# Fitting a nanobody to an archaeal DUF45 protein

The target is a DUF45 domain-containing protein from a Candidatus Bathyarchaeota archaeon.

Target sequence: MRIPMDSGDQPELDGILFKFKVVKDVIDGRAEAALERLSSRYGVPKPEVRVGRVKGRSRSRGCYDPRRRIIYAASSDQLRDPRVILHEFYHHLRCSLEGGGGAEKYADRFAEDFVRSYLRVMGGSSREEVG

Starting nanobody (VHH): EVQLVESGGGVVQPGGSLRLSCVASRISLGLPRAAWYRQTPGNQRDWLATINSKYTIFYADSVKGRFTVSRDNAKNTVYLQMNSLRPEDTALYYCRDLLEGYWGQGTLVTVSS

Computed backbone of the complex, before any changes:
């Protein structure tokens, strides 16, 4: 299951900086800006995001309504949680590009890849091994 | 590997129309997920429209009702029909393969009186 957007002259660096900016926007309380950046990069309409109760489950910190294209975050804290926002955006991507929401493990992997890129930038690039 | 070539750009007066084409070469499978973007100098590329593998089409609000996307898989071609053009539509227009992320070289559209 692949959503590859990193072709070009410097795809690795460009992809890392893109993901960093997305995660930073979410953490800084700019989820709408993050969704705009994501939607433009992946060529899909921007979904709405709303804070409100997520029906049913105590484990549900967010959900995605594919009919209305709305991401729901259960609270203001979840609205600032990049794992919640990016997990639900992955379902939006799959619905928009493939007609189906995708498996939860791929949504988690998508979100973790973004968070990994953010942490790499914030921690610097000193993790390279001596070669 | 995939090569995308946009064409059909040119100079047109306000209110005019243009049809852009995006041809994918070096593949036989067509463009299962394709998008159109445009870019003005000093700005990032703006998404305009997407057609997915099930022929569902999405448009940015700025072009909805004026621009139409279509696809001919047998010709590996995606089209952008642009009507009621305005000076603010002046830009370099790009086709993008959303599966692998490749961009074309762009075709220039100038809308001026």
């Amino acid at each position: 299951m692949r959503i590859p957007m990193d072709s070009g002259d410097q795809p690795e660096l460009d992809g890392i900086l893109f993901k960093f900016k997305v995660v930073k926007d979410v953490i800084d309380g700019r989820a709408e800006a993050a969704l705009e950046r994501l939607s433009s990069r992946y060529g899909v309409p921007k979904p709405e995001v709303r804070v409100g109760r997520v029906k049913g489950r105590s484990r549900s910190r967010g959900c995605y309504d594919p009919r209305r294209r709305i991401i729901y975050a259960a609270s203001s804290d979840q609205l600032r949680d990049p794992r919640v926002i990016l997990h639900e955006f992955y379902h939006h991507l799959r619905c928009s590009l493939e007609g189906g929401g995708g498996a939860e493990k791929y949504a988690d992997r998508f979100a973790e890849d973004f968070v990994r890129s953010y942490l790499r930038v914030m921690g610097g690039s000193s993790r390279e091994e001596v070669g | 590997e995939v090569q995308l070539v946009e064409s059909g750009g040119g100079v047109v007066q306000p209110g005019g129309s243009l049809r852009l084409s995006c041809v994918a070469s070096r593949i036989s499978l067509g463009l299962p997920r394709a998008a159109w973007y445009r870019q003005t100098p000093g700005n990032q590329r703006d998404w305009l429209a997407t057609i997915n593998s099930k022929y569902t089409i999405f448009y940015a609000d700025s072009v909805k009702g004026r621009f139409t996307v279509s696809r001919d898989n047998a010709k590996n071609t995606v089209y952008l029909q642009m009507n009621s053009l305005r000076p603010e539509d002046t830009a370099l227009y790009y086709c993008r393969d959303l599966l692998e992320g490749y961009w074309g070289q762009g075709t220039l559209v100038t809308v001026s009186s």

The site on the target spans helical residues S40 to Y42, loop residues G43 to P45, strand residue R69 and a second helical stretch, S96 to E98. Numbering is sequential along each chain and follows no antibody scheme. All structures and binding effects here are computed, not measured.

Each variant makes substitutions in the incumbent, the best binder so far. Residues belong to the binder unless assigned to the target.

## CDR3 and its surroundings

L99 grazes target P4, and Y102 rests against target S7. What does L99N/Y102L do to binding?

Result: It leaves predicted binding about unchanged, so the incumbent stays. Neither new residue holds a contact, suggesting that both old side chains are dispensable. As the binder shifts, L98 gains target Y42 and N52 loses target S96 and L97.

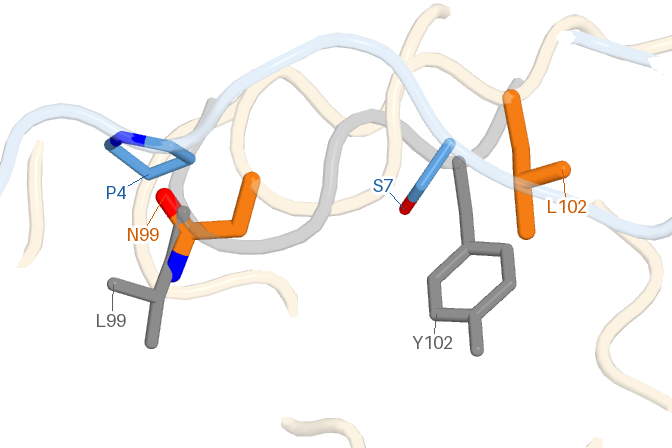
L99N/Y102L near target P4 and S7, with old side chains gray, new ones orange and target residues blue. Here and below, any dashes link polar atoms that lie close in one sampled model; the discussion ignores those that don't recur across predictions.

R96 hydrogen-bonds to the backbone of target R41 despite their like charges, while G101 brushes target M5 and S7. Does R96F/G101K help or hurt?

Result: It hurts predicted binding badly. Neither replacement keeps a contact, and W47 loses its hydrogen bond to target G43 and its packing against target P45. Phenylalanine's side chain cannot donate arginine's hydrogen bond, which may contribute.

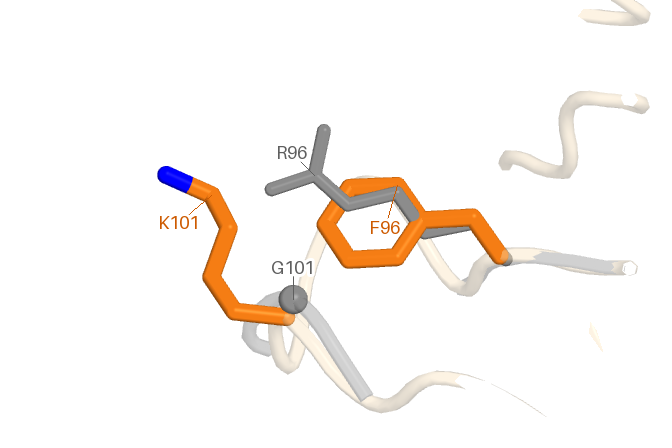
R96F/G101K, with the old binder laid onto the new pose and no target residue near enough to draw.

## The CDR loops across the site

R33 lies against target L97 and forms a salt bridge with target E98. F58 covers target P45, R69 and S96, and L98 meets target M5 and G43. How does R33N/F58V/L98M compare with the incumbent?

Result: It is predicted to underperform by far. The binder cannot be placed reliably; losing a salt bridge and a broad ring together is one possible cause.

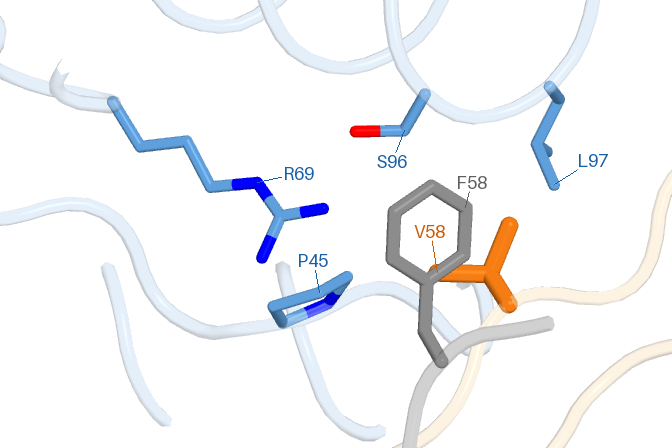
F58V beside target P45, R69, S96 and L97.

N52 hydrogen-bonds to the backbone of target S96 and touches target L97. F58 covers target P45, R69 and S96, and E100 pairs with target R2. Which way does affinity move with N52I/F58V/E100Y?

Result: Sharply downward, in the prediction, with no dependable binding position. The recurrence of F58V casts suspicion on the small valine without isolating it.

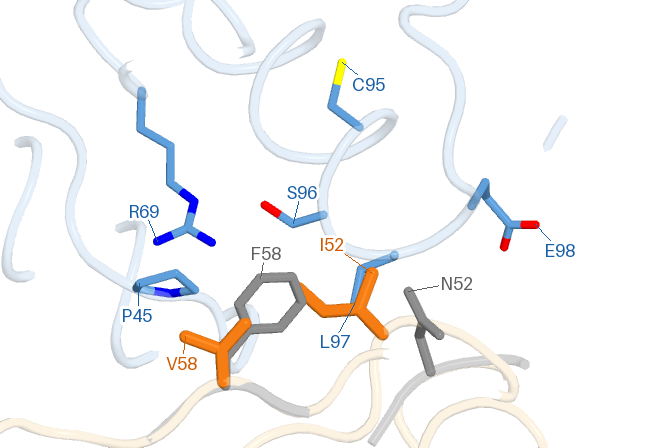
N52I/F58V overlaid on the earlier pose, near target P45, R69, S96 and L97.

N52 still contacts target S96 and L97, and E100 still pairs with target R2. What does N52T/E100N do to binding?

Result: It enhances predicted binding and becomes the incumbent. T52 only brushes target L97, and N100 target M5 and S7. W47 loses its hydrogen bond to target G43 but gains packing against target S40, while L98 gains target Y42. Better packing may outweigh the lost polar contacts.

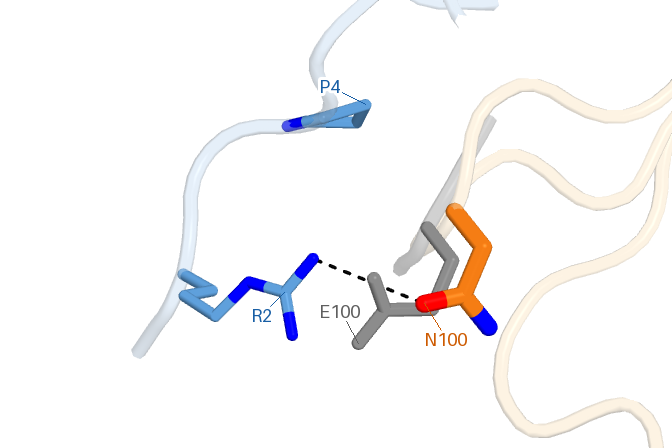
E100N near target R2 and P4.

L98 now leans on target Y42, and Y102 has no lasting contact. Does L98F/Y102L help or hurt?

Result: It hurts modelled binding. F98 still meets target Y42 and L102 stays free, but the binder shifts. The bulkier ring may fit less well, though the contacts do not settle this.

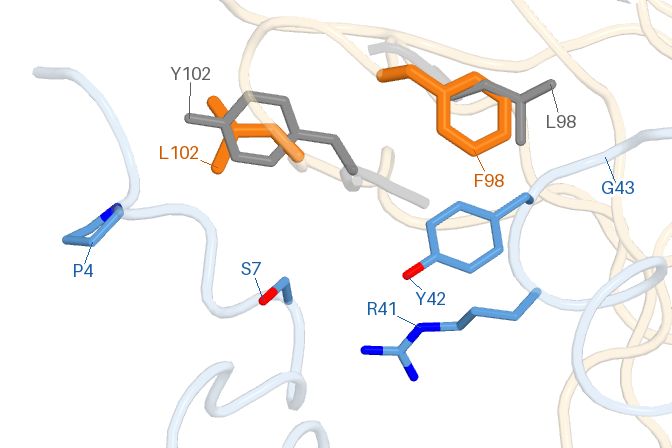
L98F/Y102L with target P4, S7, R41, Y42 and G43.

R33 touches target P4 and L97 and pairs with target E98. S53 has no regular partner, and the G101 backbone hydrogen-bonds to target S7. How does R33N/S53R/G101D compare with the incumbent?

Result: It is predicted to outperform it and is carried forward. N33 grazes target L97 and E98, D101 grazes target R41, and R53 holds no contact. The binder shifts, bringing T52 against target L97 and taking L98 off target Y42. The new charges may complement target R41 and E98 at a distance, but direct contacts do not explain the gain.

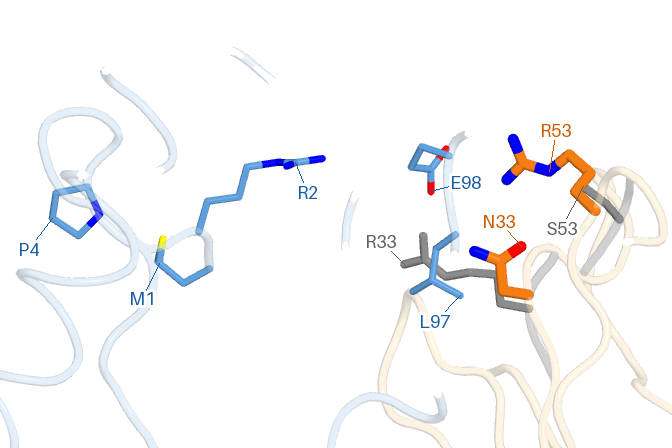
R33N/S53R near target P4, L97 and E98.

## Around the backbone of target R41 and G43

T50 and R96 hydrogen-bond to the backbone of target G43 and R41, respectively, and L98 sits against target G43. Which way does affinity move with T50V/R96L/L98V?

Result: Predicted affinity falls steeply, and no reliable pose emerges. Valine has threonine's shape without its hydroxyl, and leucine is also nonpolar, so the target backbone probably loses both partners.

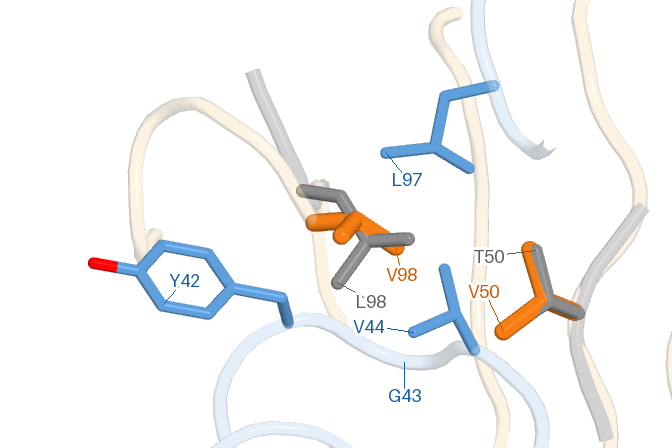
T50V/L98V overlaid on the earlier pose, near target Y42, G43, V44 and L97.

T52 rests on target L97, L98 meets target G43, and D101 skims target R41. What does T52I/L98P/D101E do to binding?

Result: It greatly impairs predicted binding. E101 forms a salt bridge with target R41, and I52, R53, P98 and L99 all contact target L97. However, Y37 loses its hydrogen bond to target S40, and F58 leaves target R69. Proline may reshape CDR3, and the new contacts apparently cannot repay the shifted fit.

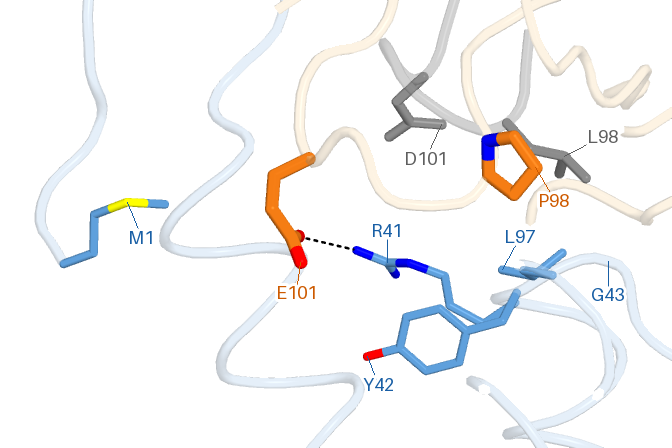
L98P/D101E with target R41, Y42, G43 and L97.

T50 and L98 both engage target G43, while T52 lies against target L97. Does T50G/T52G/L98Y help or hurt?

Result: It hurts computed binding severely, leaving the binder's placement uncertain. The glycines remove a hydroxyl bond and a packing surface and may loosen CDR2, while tyrosine may crowd the target loop.

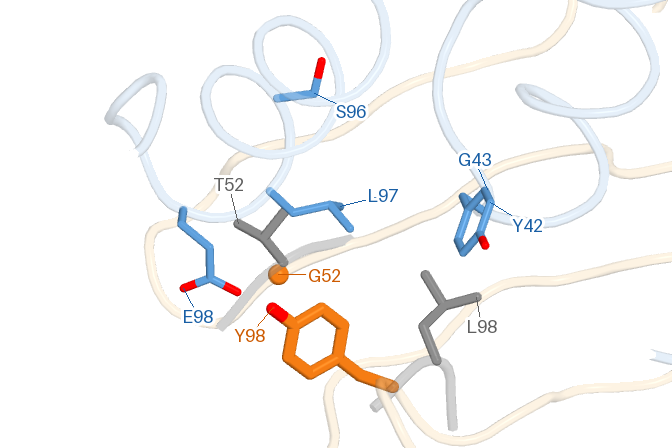
T52G/L98Y overlaid on the earlier pose, near target Y42, G43 and L97.

F58 spans target P45, R69 and S96, and R96 bonds to the backbone of target R41. How does F58E/R96G compare with the incumbent?

Result: It is expected to fall far short, and has no trustworthy pose. Any attraction between glutamate and target R69 seems too little to replace the ring and the backbone bond.

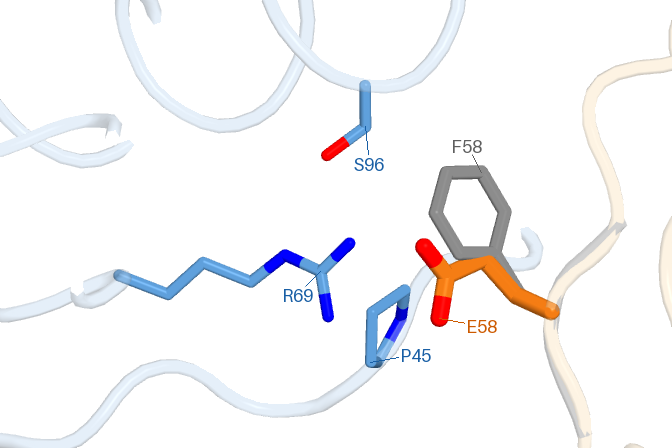
F58E overlaid on the earlier pose, beside target P45, R69 and S96.

N33 lightly touches target L97 and E98, and R96 holds the backbone of positively charged target R41. Which way does affinity move with N33K/R96E?

Result: Far downward, by prediction. K33 meets target L97 and pairs with target E98, but E96 finds no stable partner. W47 also leaves target P45, and F58 leaves target R69. At position 96, reaching the backbone with a hydrogen-bond donor probably matters more than complementary charge.

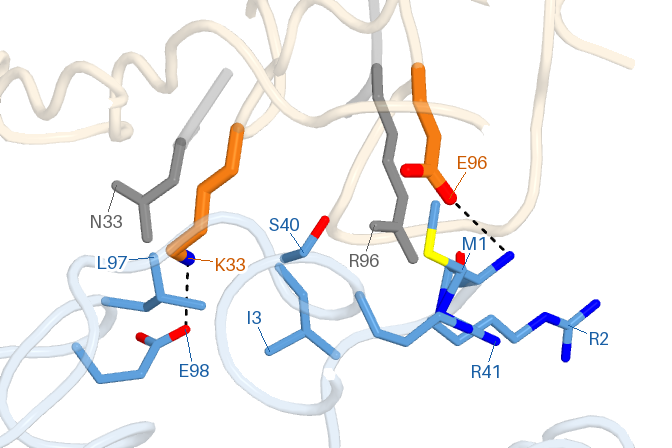
N33K/R96E with target S40, R41, L97 and E98.

## The patch at target P45, R69 and S96

F58 covers this patch, while R96 bonds to target R41. What does F58S/R96W do to binding?

Result: It strongly impairs predicted binding, and the pose is unresolved. Serine is probably too small to cover the patch, and rigid tryptophan may be unable to copy arginine's reach.

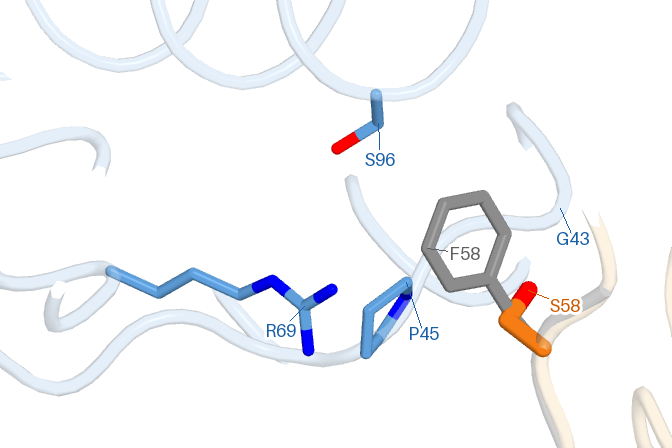
F58S overlaid on the earlier pose, near target G43, P45, R69 and S96.

N33 brushes target L97 and E98, F58 covers the patch, and L98 meets target G43. Does N33G/F58L/L98I help or hurt?

Result: It hurts modelled binding greatly. In a shifted pose, G33 grazes target M1, I98 meets target Y42, and W47 leaves target S40. L58 touches target V44 and P45 but misses target R69 and S96, suggesting that hydrophobicity alone is insufficient here.

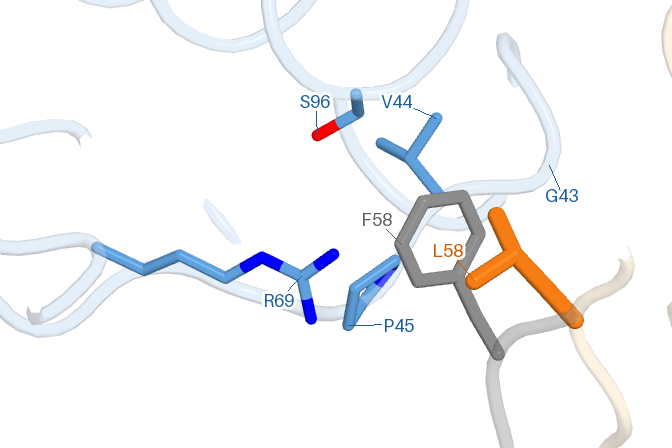
F58L beside target V44, P45, R69 and S96.

P32 and L99 have no persistent contacts, whereas F58 lies across the patch. How does P32V/F58H/L99T compare with the incumbent?

Result: It is predicted to outperform the incumbent and replaces it. H58 retains packing against target P45 and S96 and adds hydrogen bonds to target R69 and the backbone of target S96. W47 regains its bond to target G43 but leaves target S40. A flat, polar ring plausibly suits this mixed surface, although V32 and T99, still without steady contacts, could help indirectly.

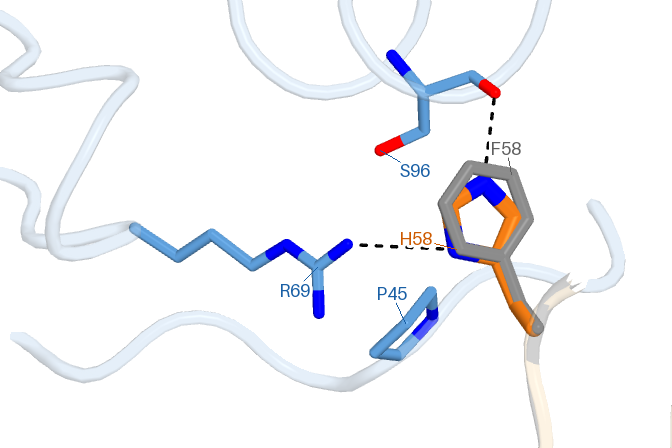
F58H near target P45, R69 and S96, with the old binder laid onto the new pose.

## The edge near target E98

K54 skims target E98, T56 skims target S96, and Y55 holds no contact. Which way does affinity move with K54R/Y55G/T56V?

Result: Predicted affinity stays about put, and the incumbent remains. R54 hydrogen-bonds to the backbone of target E98, while G55 and V56 stay free. A peripheral bond may add little because water competes for it.

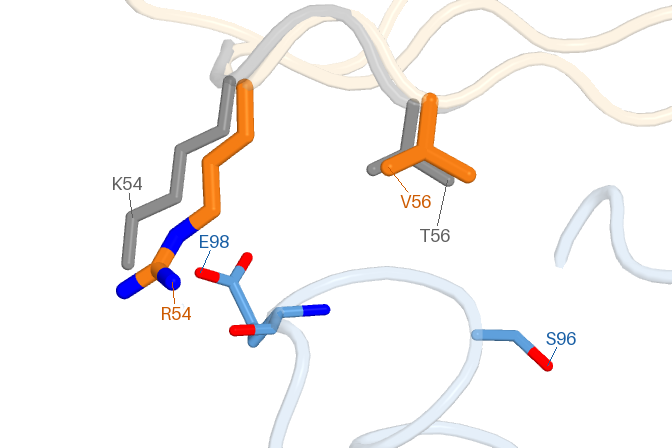
K54R/T56V near target S96 and E98.

In this incumbent, R53 forms a salt bridge with target E98. N33 and K54 graze that residue, and N33 also grazes target L97. What does N33K/R53V/K54I do to binding?

Result: It severely impairs predicted binding, with no reliable placement. The nonpolar replacements probably deprive target E98 of favorable charges, which K33 does not appear to make up for.

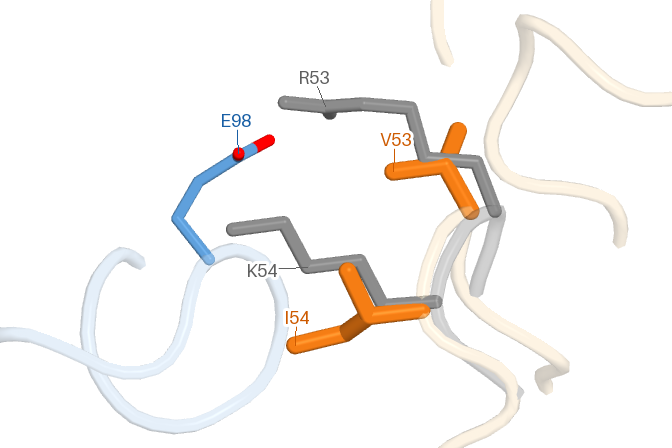
R53V/K54I overlaid on the earlier pose, beside target E98.

N33 brushes target L97 and E98, T50 bonds to target G43, and R53 pairs with target E98. Does N33I/T50V/R53P help or hurt?

Result: It hurts predicted binding badly. The binder adopts a different pose, with I33 and P53 against target L13 and V50 just reaching target L17. Losing both polar anchors may release it from the original site.

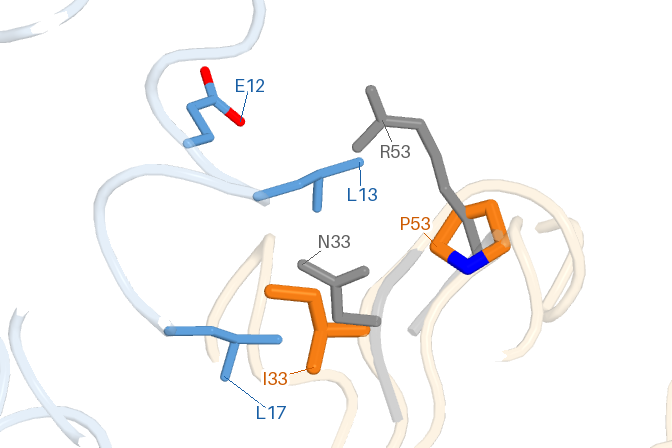
N33I/R53P near target E12, L13 and L17, with the old binder laid onto the new pose.

## What the target wants from a binder

The best design carries P32V/R33N/N52T/S53R/F58H/L99T/E100N/G101D. It has a confidently modelled interface and is predicted to bind far better than the start.

Final sequence: EVQLVESGGGVVQPGGSLRLSCVASRISLGLVNAAWYRQTPGNQRDWLATITRKYTIHYADSVKGRFTVSRDNAKNTVYLQMNSLRPEDTALYYCRDLTNDYWGQGTLVTVSS

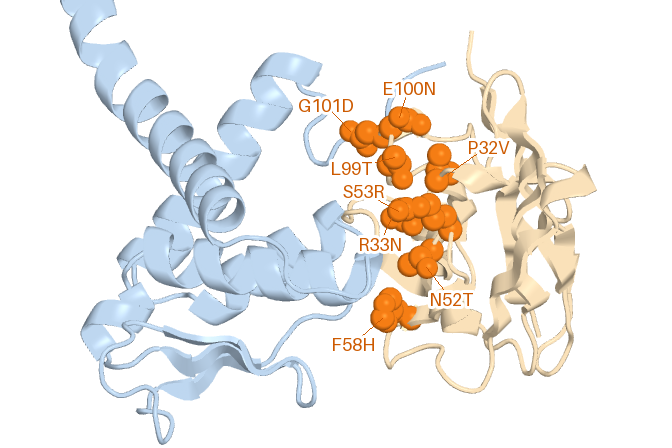
The final complex, with the target pale blue, the binder pale orange and side chains that differ from the start as orange spheres.

The predictions favor hydrogen-bond donors that reach the target's backbone: Y37 to target S40 and G43, W47 and T50 to target G43, and R96 to target R41. Packing surrounds these bonds, with the W47 ring over target G43 to P45, L98 against target G43 and a compact T52 against target L97. A polar ring at position 58 suits target P45, R69 and S96, and a positive R53 complements target E98.

The predictions argue against replacing T50, R96 or L98, removing the ring at position 58, or swapping R53 for a nonpolar residue. Every such variant fares worse, though each carries other substitutions, so individual blame remains an inference. Above all, they favor preserving the backbone bonds and the packing around them over adding a salt bridge at their expense.